Mutating an antibody Fv against a bacterial DUF2835 family protein

The target is a DUF2835 family protein from bacteria, or possibly one domain of it.

Target sequence: MKEFEFSLKIKPDAWLEYYRSPQSTVVATTVHGKRVRFSARHLVPHVTRDGILGTFVLTIDYNNDFVSLMRKR

Starting Fv, numbered sequentially along each chain: VH: EVQLLESGGGLVQPGGSLRLSCAASGLNDILDYYTWVRQAPGKGLEWVSGIIDLGSRTYYADSVKGRFTISRDNSKNTLYLQMNSLRAEDTAVYYCAKISPRDGNRVYWGQGTLVTVSS VL: DIQMTQSPSSLSASVGDRVTITCRSSQGIDKYLAWYQQKPEKAPQSLIYAASRLHSGVPSRFSGSGSGTDFTLTISNLQPEDFATYYCQQVTLGTQTFGGGTKVEIK

Structure prediction before any mutation:
């Protein structure tokens, strides 16, 4: 398993545009400076009226397939 | 369980107005997408309009823009479709539907209400 | 707008057959695709959500596959109650579109 930690600040309208788009991909920069890319659909559980604001951990398997996206804080 | 029940259909003359209602059960989520879908006699399904609470966004098919208005009353958990300047081609069964992104994008359907636009 | 092309528009089949219905979108829609069954004078009923997941109570002889632009609904071991019209729908938020429908008739 690989883990990537990053912070996101996505306003409601911006997230709706990502989610509405067929190529709904988020690019985030980890705390170590690495860029990661994943589907905006994995953020659906974390959306609030203020959009998405927080620190998250993305977990992928050895085939680079999505495992989980969890709020850290 | 999610239940959707439409009402307000009927017979109306061209140029007239009608308001449809859809009573929804269950909790509302900010990502739930409520829609109206219609089916003219002998025809396929046609999406008409949608509304999402997050960002207060509404969307319309080109065929109804400027004539129809979708709205929702959260206190009554009720979806509305105000239909103005009705035309014969608006004759259809109108369905209420709900897409629930936090429920895996499951889609829930009502039973439909008939709108007939005729002289 | 995203165009949804569904084929065939109709087919004839016998009980026990395996039938395949395809739906193609004009743009990538990831897995934001649903399949519905509709019998005459009834509301549509949900079969498949997220391109491949069975809705509650749907028999396992129904299956969906695909991602991006090309999607397939398969009915294995066709039963008498499966003779109906089937629709796909792209369910991205915003504007939405249905396929033209596929009528499955008894041979």
């Amino acid at each position: 398993m690989k883990e990537f930690e990053f912070s996101l600040k996505i306003k409601p309208d911006a997230w709706l545009e990502y989610y509405r788009s067929p190529q709904s991909t988020v690019v985030a920069t980890t705390v170590h400076g690495k860029r990661v890319r994943f589907s905006a659909r994995h953020l659906v559980p974390h959306v609030t009226r203020d959009g998405i604001l927080g620190t998250f951990v993305l977990t992928i398997d050895y085939n680079n397939d999505f495992v989980s996206l969890m709020r850290k804080r | 369980e999610v239940q959707l029940l439409e009402s307000g259909g009927g017979l109306v003359q061209p140029g007239g107005s009608l308001r449809l209602s859809c009573a929804a059960s269950g909790l509302n989520d900010i990502l739930d997408y409520y829609t109206w879908v219609r089916q003219a006699p002998g025809k396929g399904l046609e999406w008409v309009s949608g509304i999402i609470d997050l960002g207060s966004r509404t969307y319309y098919a080109d065929s109804v823009k400027g004539r129809f208005t979708i709205s929702r009353d959260n206190s009554k958990n009720t979806l509305y479709l105000q239909m103005n300047s009705l035309r014969a081609e608006d004759t259809a069964v109108y369905y209420c539907a709900k897409i629930s992104p936090r429920d895996g994008n499951r889609v829930y359907w009502g039973q439909g209400t008939l709108v007939t636009v005729s002289s | 707008d995203i165009q949804m092309t569904q084929s065939p528009s109709s087919l004839s089949a016998s009980v026990g057959d395996r039938v395949t219905i395809t739906c193609r979108s004009s743009q990538g829609i990831d897995k934001y695709l649903a399949w519905y069954q509709q019998k005459p004078e009834k509301a549509p009923q949900s079969l498949i959500y997220a391109a491949s997941r069975l809705h509650s109570g749907v028999p396992s002889r129904f299956s969906g596959s695909g991602s991006g632009t090309d999607f397939t609904l398969t009915i294995s071991n066709l039963q008498p109650e499966d003779f109906a019209t089937y629709y796909c729908q792209q369910v991205t938020l915003g504007t939405q579109t249905f396929g033209g429908g596929t009528k499955v008739e008894i041979k």

The structures and effects described here are computed predictions, plausible but untested by experiment.

Round 1. Mutating heavy-chain Arg102 to Tyr and light-chain Leu93 to Phe is predicted to destabilize the complex severely. In the starting design, Arg102 in CDR-H3 hydrogen-bonds to the target's backbone at Val44, Pro45 and Val47, where a helix gives way to a loop, while Leu93 in CDR-L3 rests against target Tyr19. The mutant cannot be placed reliably. Losing the arginine's bonds is a plausible cause, but the two effects cannot be separated.

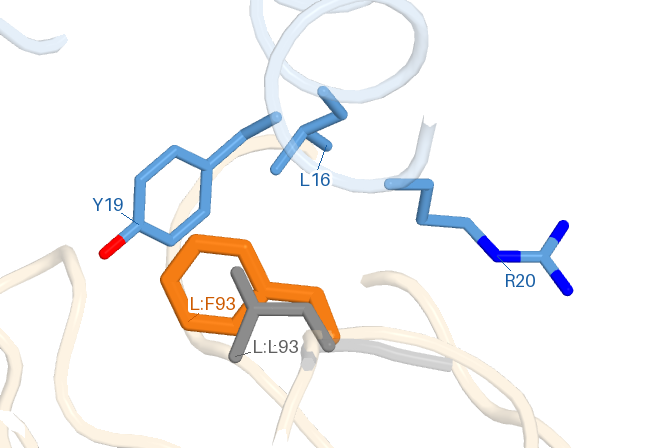
Light-chain Leu93 to Phe near target Leu16, Tyr19 and Arg20, with the old side chain gray, the new one orange and the target's residues blue. Dashes in these pictures mark polar contacts in a single prediction; only those that persist from model to model count as bonds in the text.

Round 2. Light-chain Tyr32 to Trp, in CDR-L1, is predicted to be tolerated, with no clear gain. The larger ring stays against target Arg41 but exchanges Tyr19 for Pro22, which light-chain Ile29 and Thr92 now also reach. These changes appear to balance, and the starting design remains the incumbent.

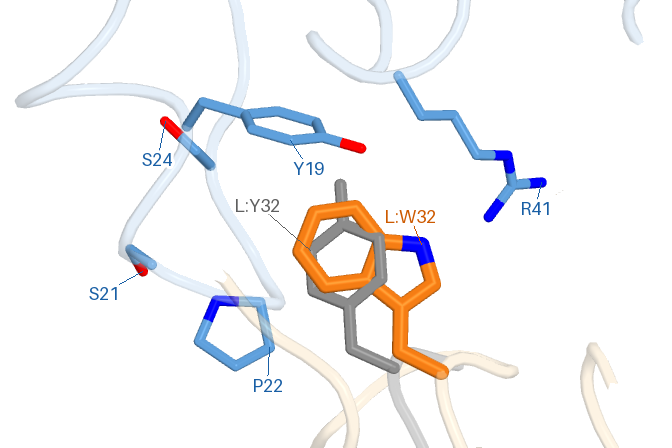
Light-chain Tyr32 to Trp, with target Tyr19, Pro22 and Arg41.

Round 3. Heavy-chain Arg57 to Met, in CDR-H2, scores about level with the incumbent. Arginine forms salt bridges with target Asp13 and Glu17, whereas methionine only grazes Leu16. The bridges may be worth little, as is common for exposed ion pairs, or new packing elsewhere against target Pro22 and Val44 may compensate. Arg57 stays.

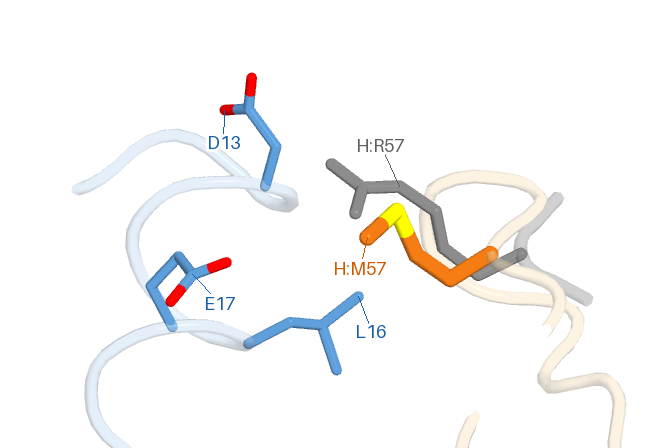
Heavy-chain Arg57 to Met, with target Asp13, Leu16 and Glu17.

Round 4. With heavy-chain Arg102 mutated to Phe, the antibody is far less likely to bind, by the model. A phenyl ring cannot donate hydrogen bonds to the target's backbone at Val44, Pro45 and Val47, and no dependable binding mode emerges. Changing this arginine alone is therefore enough to upset the predicted interface.

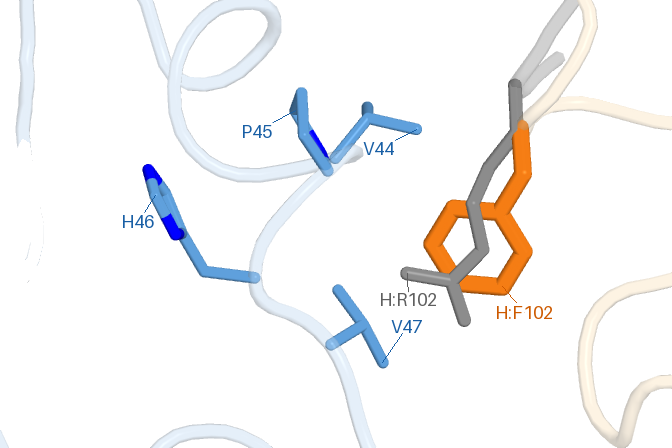
Heavy-chain Arg102 to Phe, with target Val44, Pro45 and Val47.

Round 5. Heavy-chain Arg102 to Ile comes out far behind in the prediction. The arginine's backbone bonds are again unavailable, and the model settles on no arrangement of the complex. Since an aliphatic side chain fares like an aromatic one, the site probably needs a long hydrogen-bond donor more than hydrophobic bulk.

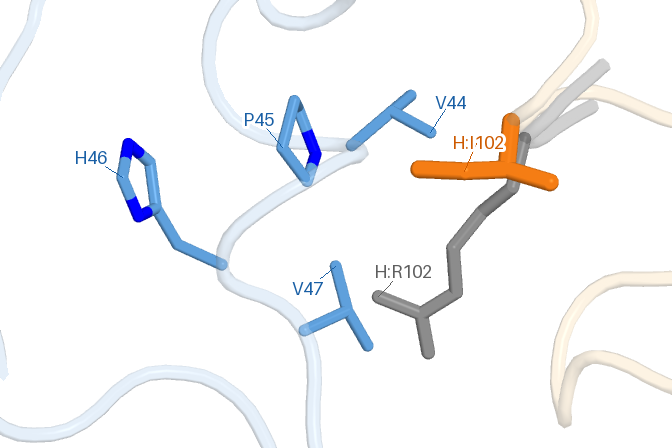
Heavy-chain Arg102 to Ile, with target Val44 to Val47.

Round 6. Light-chain Tyr32 to Met is predicted to stabilize the complex, and this design becomes the incumbent. Methionine keeps tyrosine's contact with target Tyr19 and gives up the one with Arg41. The contacts alone do not explain the gain, though a flexible chain may settle beside Tyr19 more easily than the rigid rings of tyrosine or tryptophan.

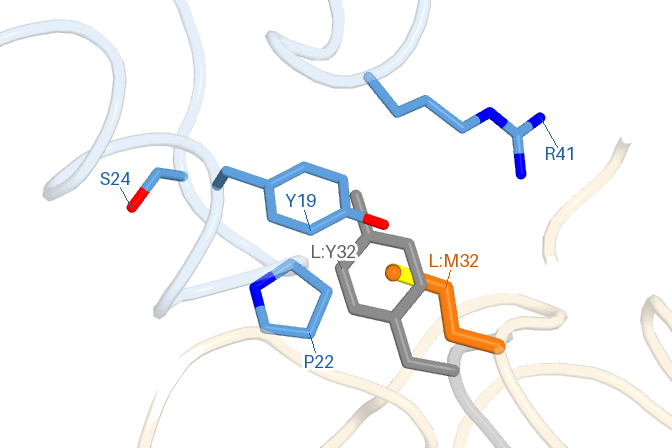
Light-chain Tyr32 to Met, with target Tyr19, Pro22 and Arg41.

Round 7. The heavy-chain mutations Leu54 to Tyr and Pro101 to Ser together score far below the incumbent. Leu54, in CDR-H2, lies against target Pro12, Leu16 and Arg49. Tyrosine leaves Arg49, reaches Trp15 and Val47, and hydrogen-bonds to the Thr48 backbone. Ser101 meets target Tyr19, which proline only brushes. Meanwhile heavy-chain Ile30 loses target Val47 and light-chain Leu93 loses Tyr19. The new contacts may come at the expense of the surrounding fit, but neither mutation can be singled out.

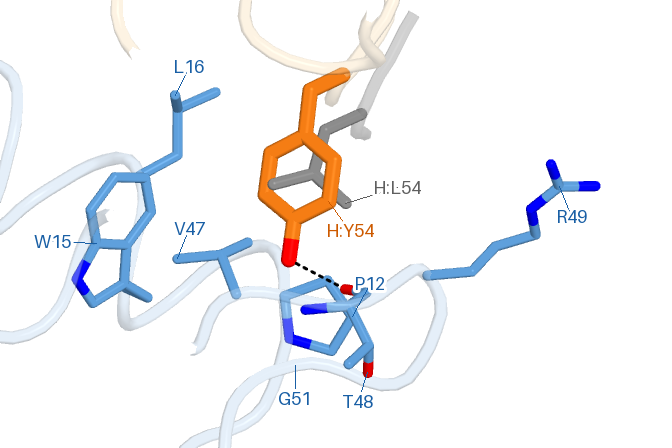
Heavy-chain Leu54 to Tyr, with target Pro12, Trp15, Leu16, Val47, Thr48 and Arg49.

Round 8. Combining heavy-chain Ile30 to Leu with heavy-chain Arg102 to Ala is predicted to be highly damaging. In the incumbent, Ile30 in CDR-H1 covers the target loop from Val47 to Arg49, and Arg102 bonds to the backbone of Val44 and Val47. The mutant's placement is uncertain. Removing the arginine could account for this, so little is learned about Leu30.

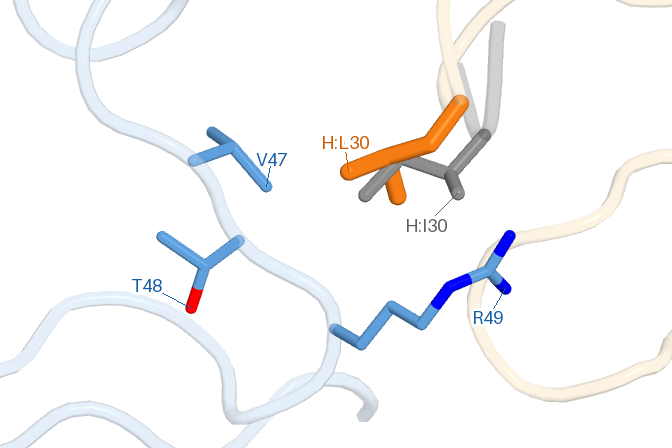
Heavy-chain Ile30 to Leu, with target Val47, Thr48 and Arg49.

Round 9. Heavy-chain Asp53 to Glu, in CDR-H2, comes out ahead in the prediction and joins Met32 in the incumbent. Both acids form a salt bridge with target Arg49. Glutamate's extra methylene may allow a more relaxed geometry for the same pairing, apparently outweighing the lost contact between heavy-chain Ile30 and target Val47.

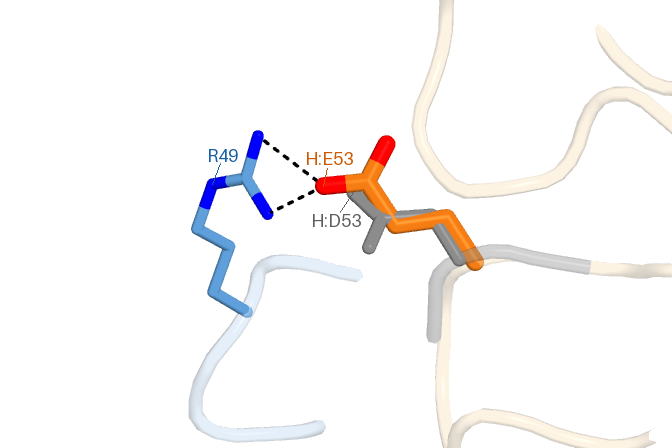
Heavy-chain Asp53 to Glu, with target Arg49.

Round 10. Mutating heavy-chain Pro101 to Glu leaves the antibody much less likely to bind, by the model. This CDR-H3 proline now sits against target Tyr19, and with glutamate no trustworthy structure of the complex is obtained. A carboxylate is costly to strip of water and probably suits this largely nonpolar spot poorly.

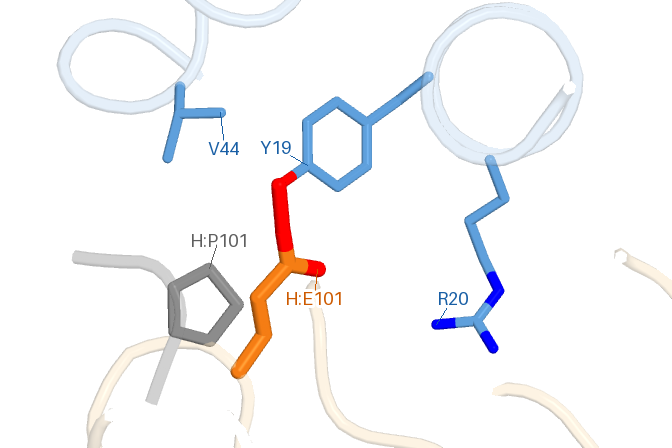
Heavy-chain Pro101 to Glu, with target Tyr19, Arg20 and Val44.

Round 11. Heavy-chain Arg102 to Lys scores below the incumbent. Lysine lies along target Val44 and Pro45 and keeps the hydrogen bond to the Val47 backbone, but loses the one to Val44. The penalty is milder than for the uncharged replacements, suggesting that a long cation does part of the job, while arginine's broad guanidinium group better spans the backbone carbonyls.

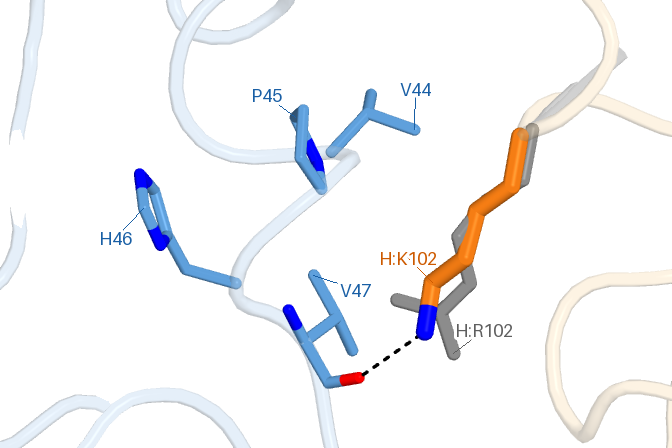
Heavy-chain Arg102 to Lys, with target Val44, Pro45 and Val47.

Round 12. Heavy-chain Arg102 to Leu is predicted to destabilize the complex greatly. Leucine still touches target Val44 but makes none of the backbone bonds, and heavy-chain Tyr59 parts from target Arg20. Heavy-chain Ile30 and Leu31 gain contacts with target Val47 and Val44, respectively, yet nonpolar packing seems a poor substitute for the hydrogen bonds.

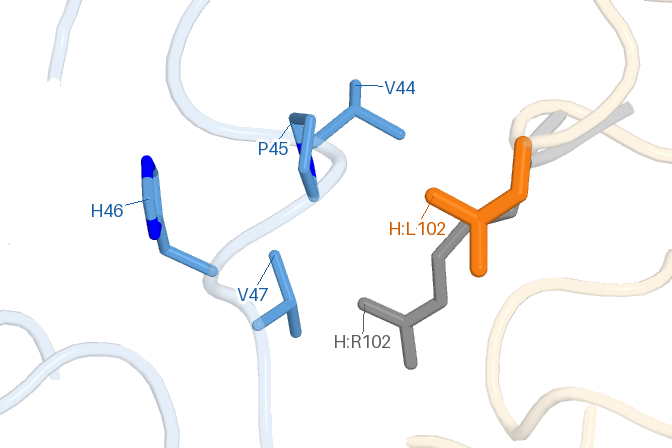
Heavy-chain Arg102 to Leu, with target Val44 to Val47.

Round 13. Light-chain Gly94 to Tyr, in CDR-L3, falls behind in the prediction. Like glycine, tyrosine makes only marginal contact with target Arg20. Heavy-chain Tyr59 and light-chain Leu93 both lose their hold on that arginine, although heavy-chain Ile30 regains target Val47. The added ring may disturb its neighbours while contributing little itself.

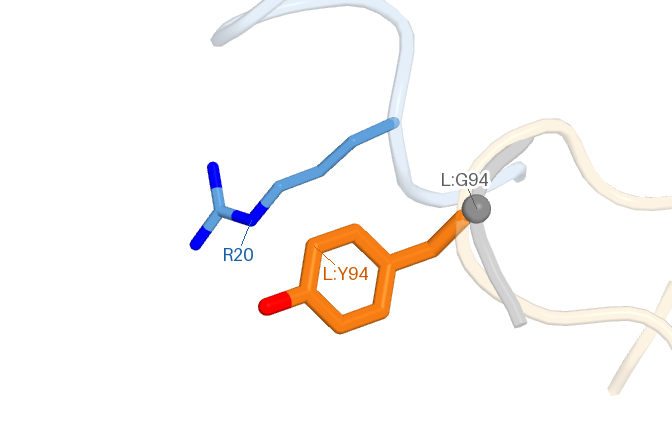
Light-chain Gly94 to Tyr, with target Arg20.

Round 14. The model finds binding less likely when heavy-chain Tyr59, in CDR-H2, is mutated to Gly. Tyrosine lies against target Arg20, a favorable pairing of ring and cation, whereas glycine makes no lasting contact. Heavy-chain Arg57 now comes close to the like-charged Arg20, and light-chain Met32 loses a contact with target Pro22. The ring may both support Arg20 and keep the positive charges apart.

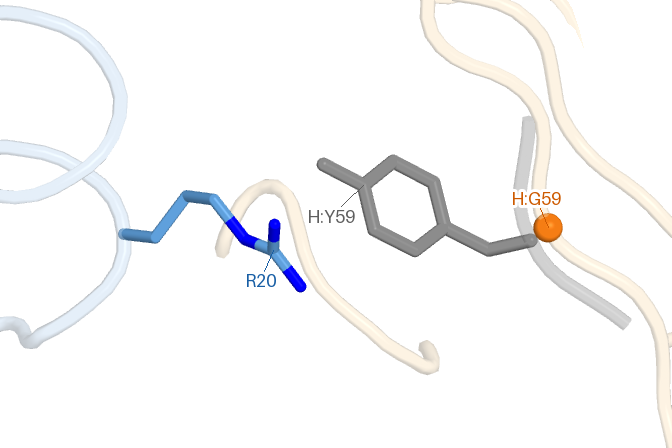
Heavy-chain Tyr59 to Gly, with target Arg20.

Round 15. Heavy-chain Leu54 to Glu with heavy-chain Arg57 to Gln is predicted to be severely damaging. Glu54 forms a salt bridge with target Arg49 but abandons leucine's packing against Pro12 and Leu16. Gln57 keeps touching target Leu16 and hydrogen-bonds to Arg20, but loses the bridges to Asp13 and Glu17. Because methionine was tolerated at position 57, the lost hydrophobic contact at 54 is the likelier cause, though it is not tested alone.

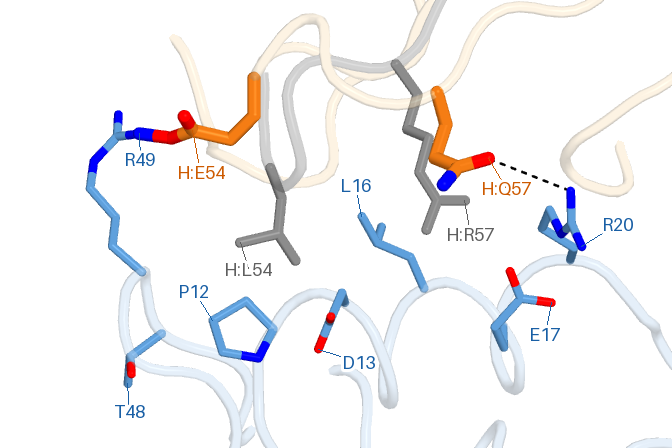
Heavy-chain Leu54 to Glu and Arg57 to Gln, with target Pro12, Asp13, Leu16, Glu17, Arg20 and Arg49.

Round 16. Heavy-chain Pro101 to Ile with light-chain Thr92 to Ile is predicted to be advantageous, and both mutations pass into the incumbent. Ile101 keeps proline's contact with target Tyr19 and extends to Val44. Position 92, in CDR-L3, shifts from target Pro22 to Arg20, and light-chain Met32 moves from Pro22 to Arg41. Heavy-chain Arg57 gains a bond to the target's Asp13 backbone, though it also nears Arg20. Fuller nonpolar packing is a reasonable explanation, but the credit belongs to the pair.

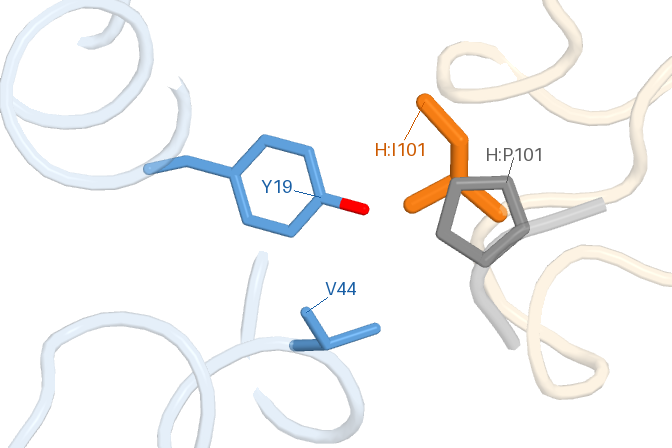
Heavy-chain Pro101 to Ile, with target Tyr19 and Val44.

Round 17. Heavy-chain Leu54 to Tyr, now with light-chain Gly94 to Val, scores far below the incumbent. Tyr54 retains leucine's contacts, adds target Val47 and hydrogen-bonds to the backbone of Thr48 and Gly51. Val94 reaches target Tyr19, but light-chain Leu93 loses both that residue and its backbone bond to Arg20, and heavy-chain Arg57 loses its bond to the Asp13 backbone. Either mutation could be responsible, since each echoes an earlier setback, and added bulk may displace better contacts.

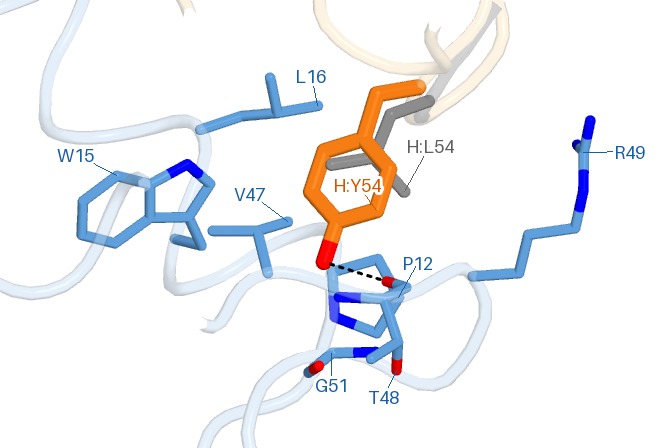
Heavy-chain Leu54 to Tyr, with target Pro12, Trp15, Leu16, Thr48, Arg49 and Gly51.

Round 18. Heavy-chain Asn28 to Thr and light-chain Gln96 to Asn leave the prediction essentially unchanged. These positions, in CDR-H1 and CDR-L3, make no persistent contact with the target before or after, which probably explains the indifference. Neither mutation is kept.

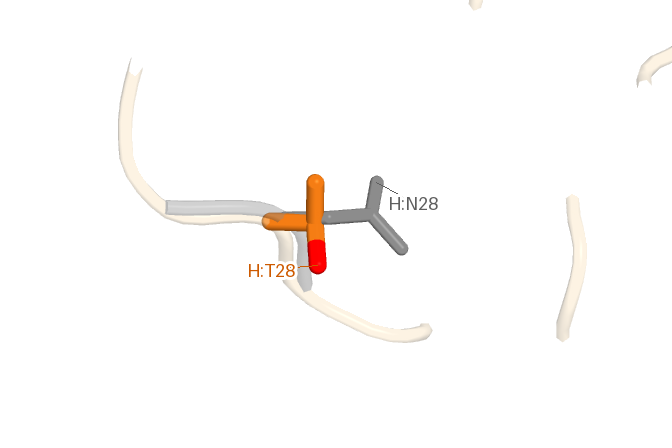
Heavy-chain Asn28 to Thr, with no target residue near enough to be drawn.

The best design is that of round 16, carrying heavy-chain Asp53 to Glu and Pro101 to Ile, and light-chain Tyr32 to Met and Thr92 to Ile. It scores far above the starting design, and the model is confident of its interface.

Final sequence: VH: EVQLLESGGGLVQPGGSLRLSCAASGLNDILDYYTWVRQAPGKGLEWVSGIIELGSRTYYADSVKGRFTISRDNSKNTLYLQMNSLRAEDTAVYYCAKISIRDGNRVYWGQGTLVTVSS VL: DIQMTQSPSSLSASVGDRVTITCRSSQGIDKMLAWYQQKPEKAPQSLIYAASRLHSGVPSRFSGSGSGTDFTLTISNLQPEDFATYYCQQVILGTQTFGGGTKVEIK

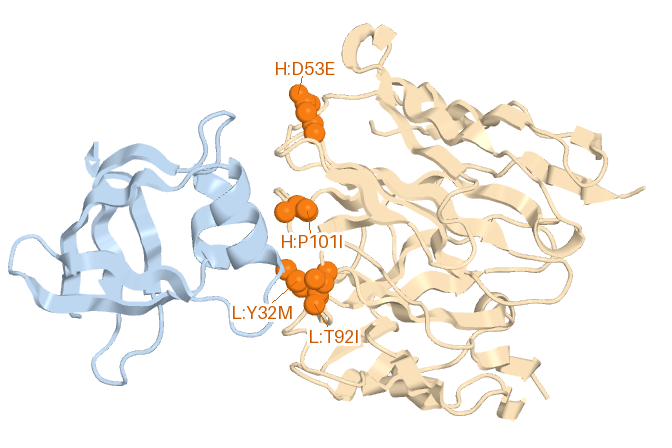
The whole final complex, with the target pale blue, the binder pale orange and the side chains that differ from the start as orange spheres.

Against this target, the predictions most clearly favor arginine at heavy-chain 102, bonding to the target's backbone at Val44 and Val47. They also favor an acid at heavy-chain 53, preferably glutamate, opposite target Arg49, and tyrosine at heavy-chain 59 against target Arg20. Around these, the preferred side chains are aliphatic: heavy-chain Leu54 on target Pro12, Trp15 and Leu16, and heavy-chain Ile101 with light-chain Met32, Ile92 and Leu93 around target Tyr19 and Arg20. Heavy-chain Ile30, Leu31 and Asn105 and light-chain Asp30 complete the interface but are not tested singly, while the salt bridges of heavy-chain Arg57 appear negotiable. The predictions argue against any tested replacement of Arg102, an acid at heavy-chain 101, removal of the Tyr59 ring and added bulk at light-chain 94. On the weaker evidence of paired mutations, they also disfavor tyrosine or glutamate at heavy-chain 54.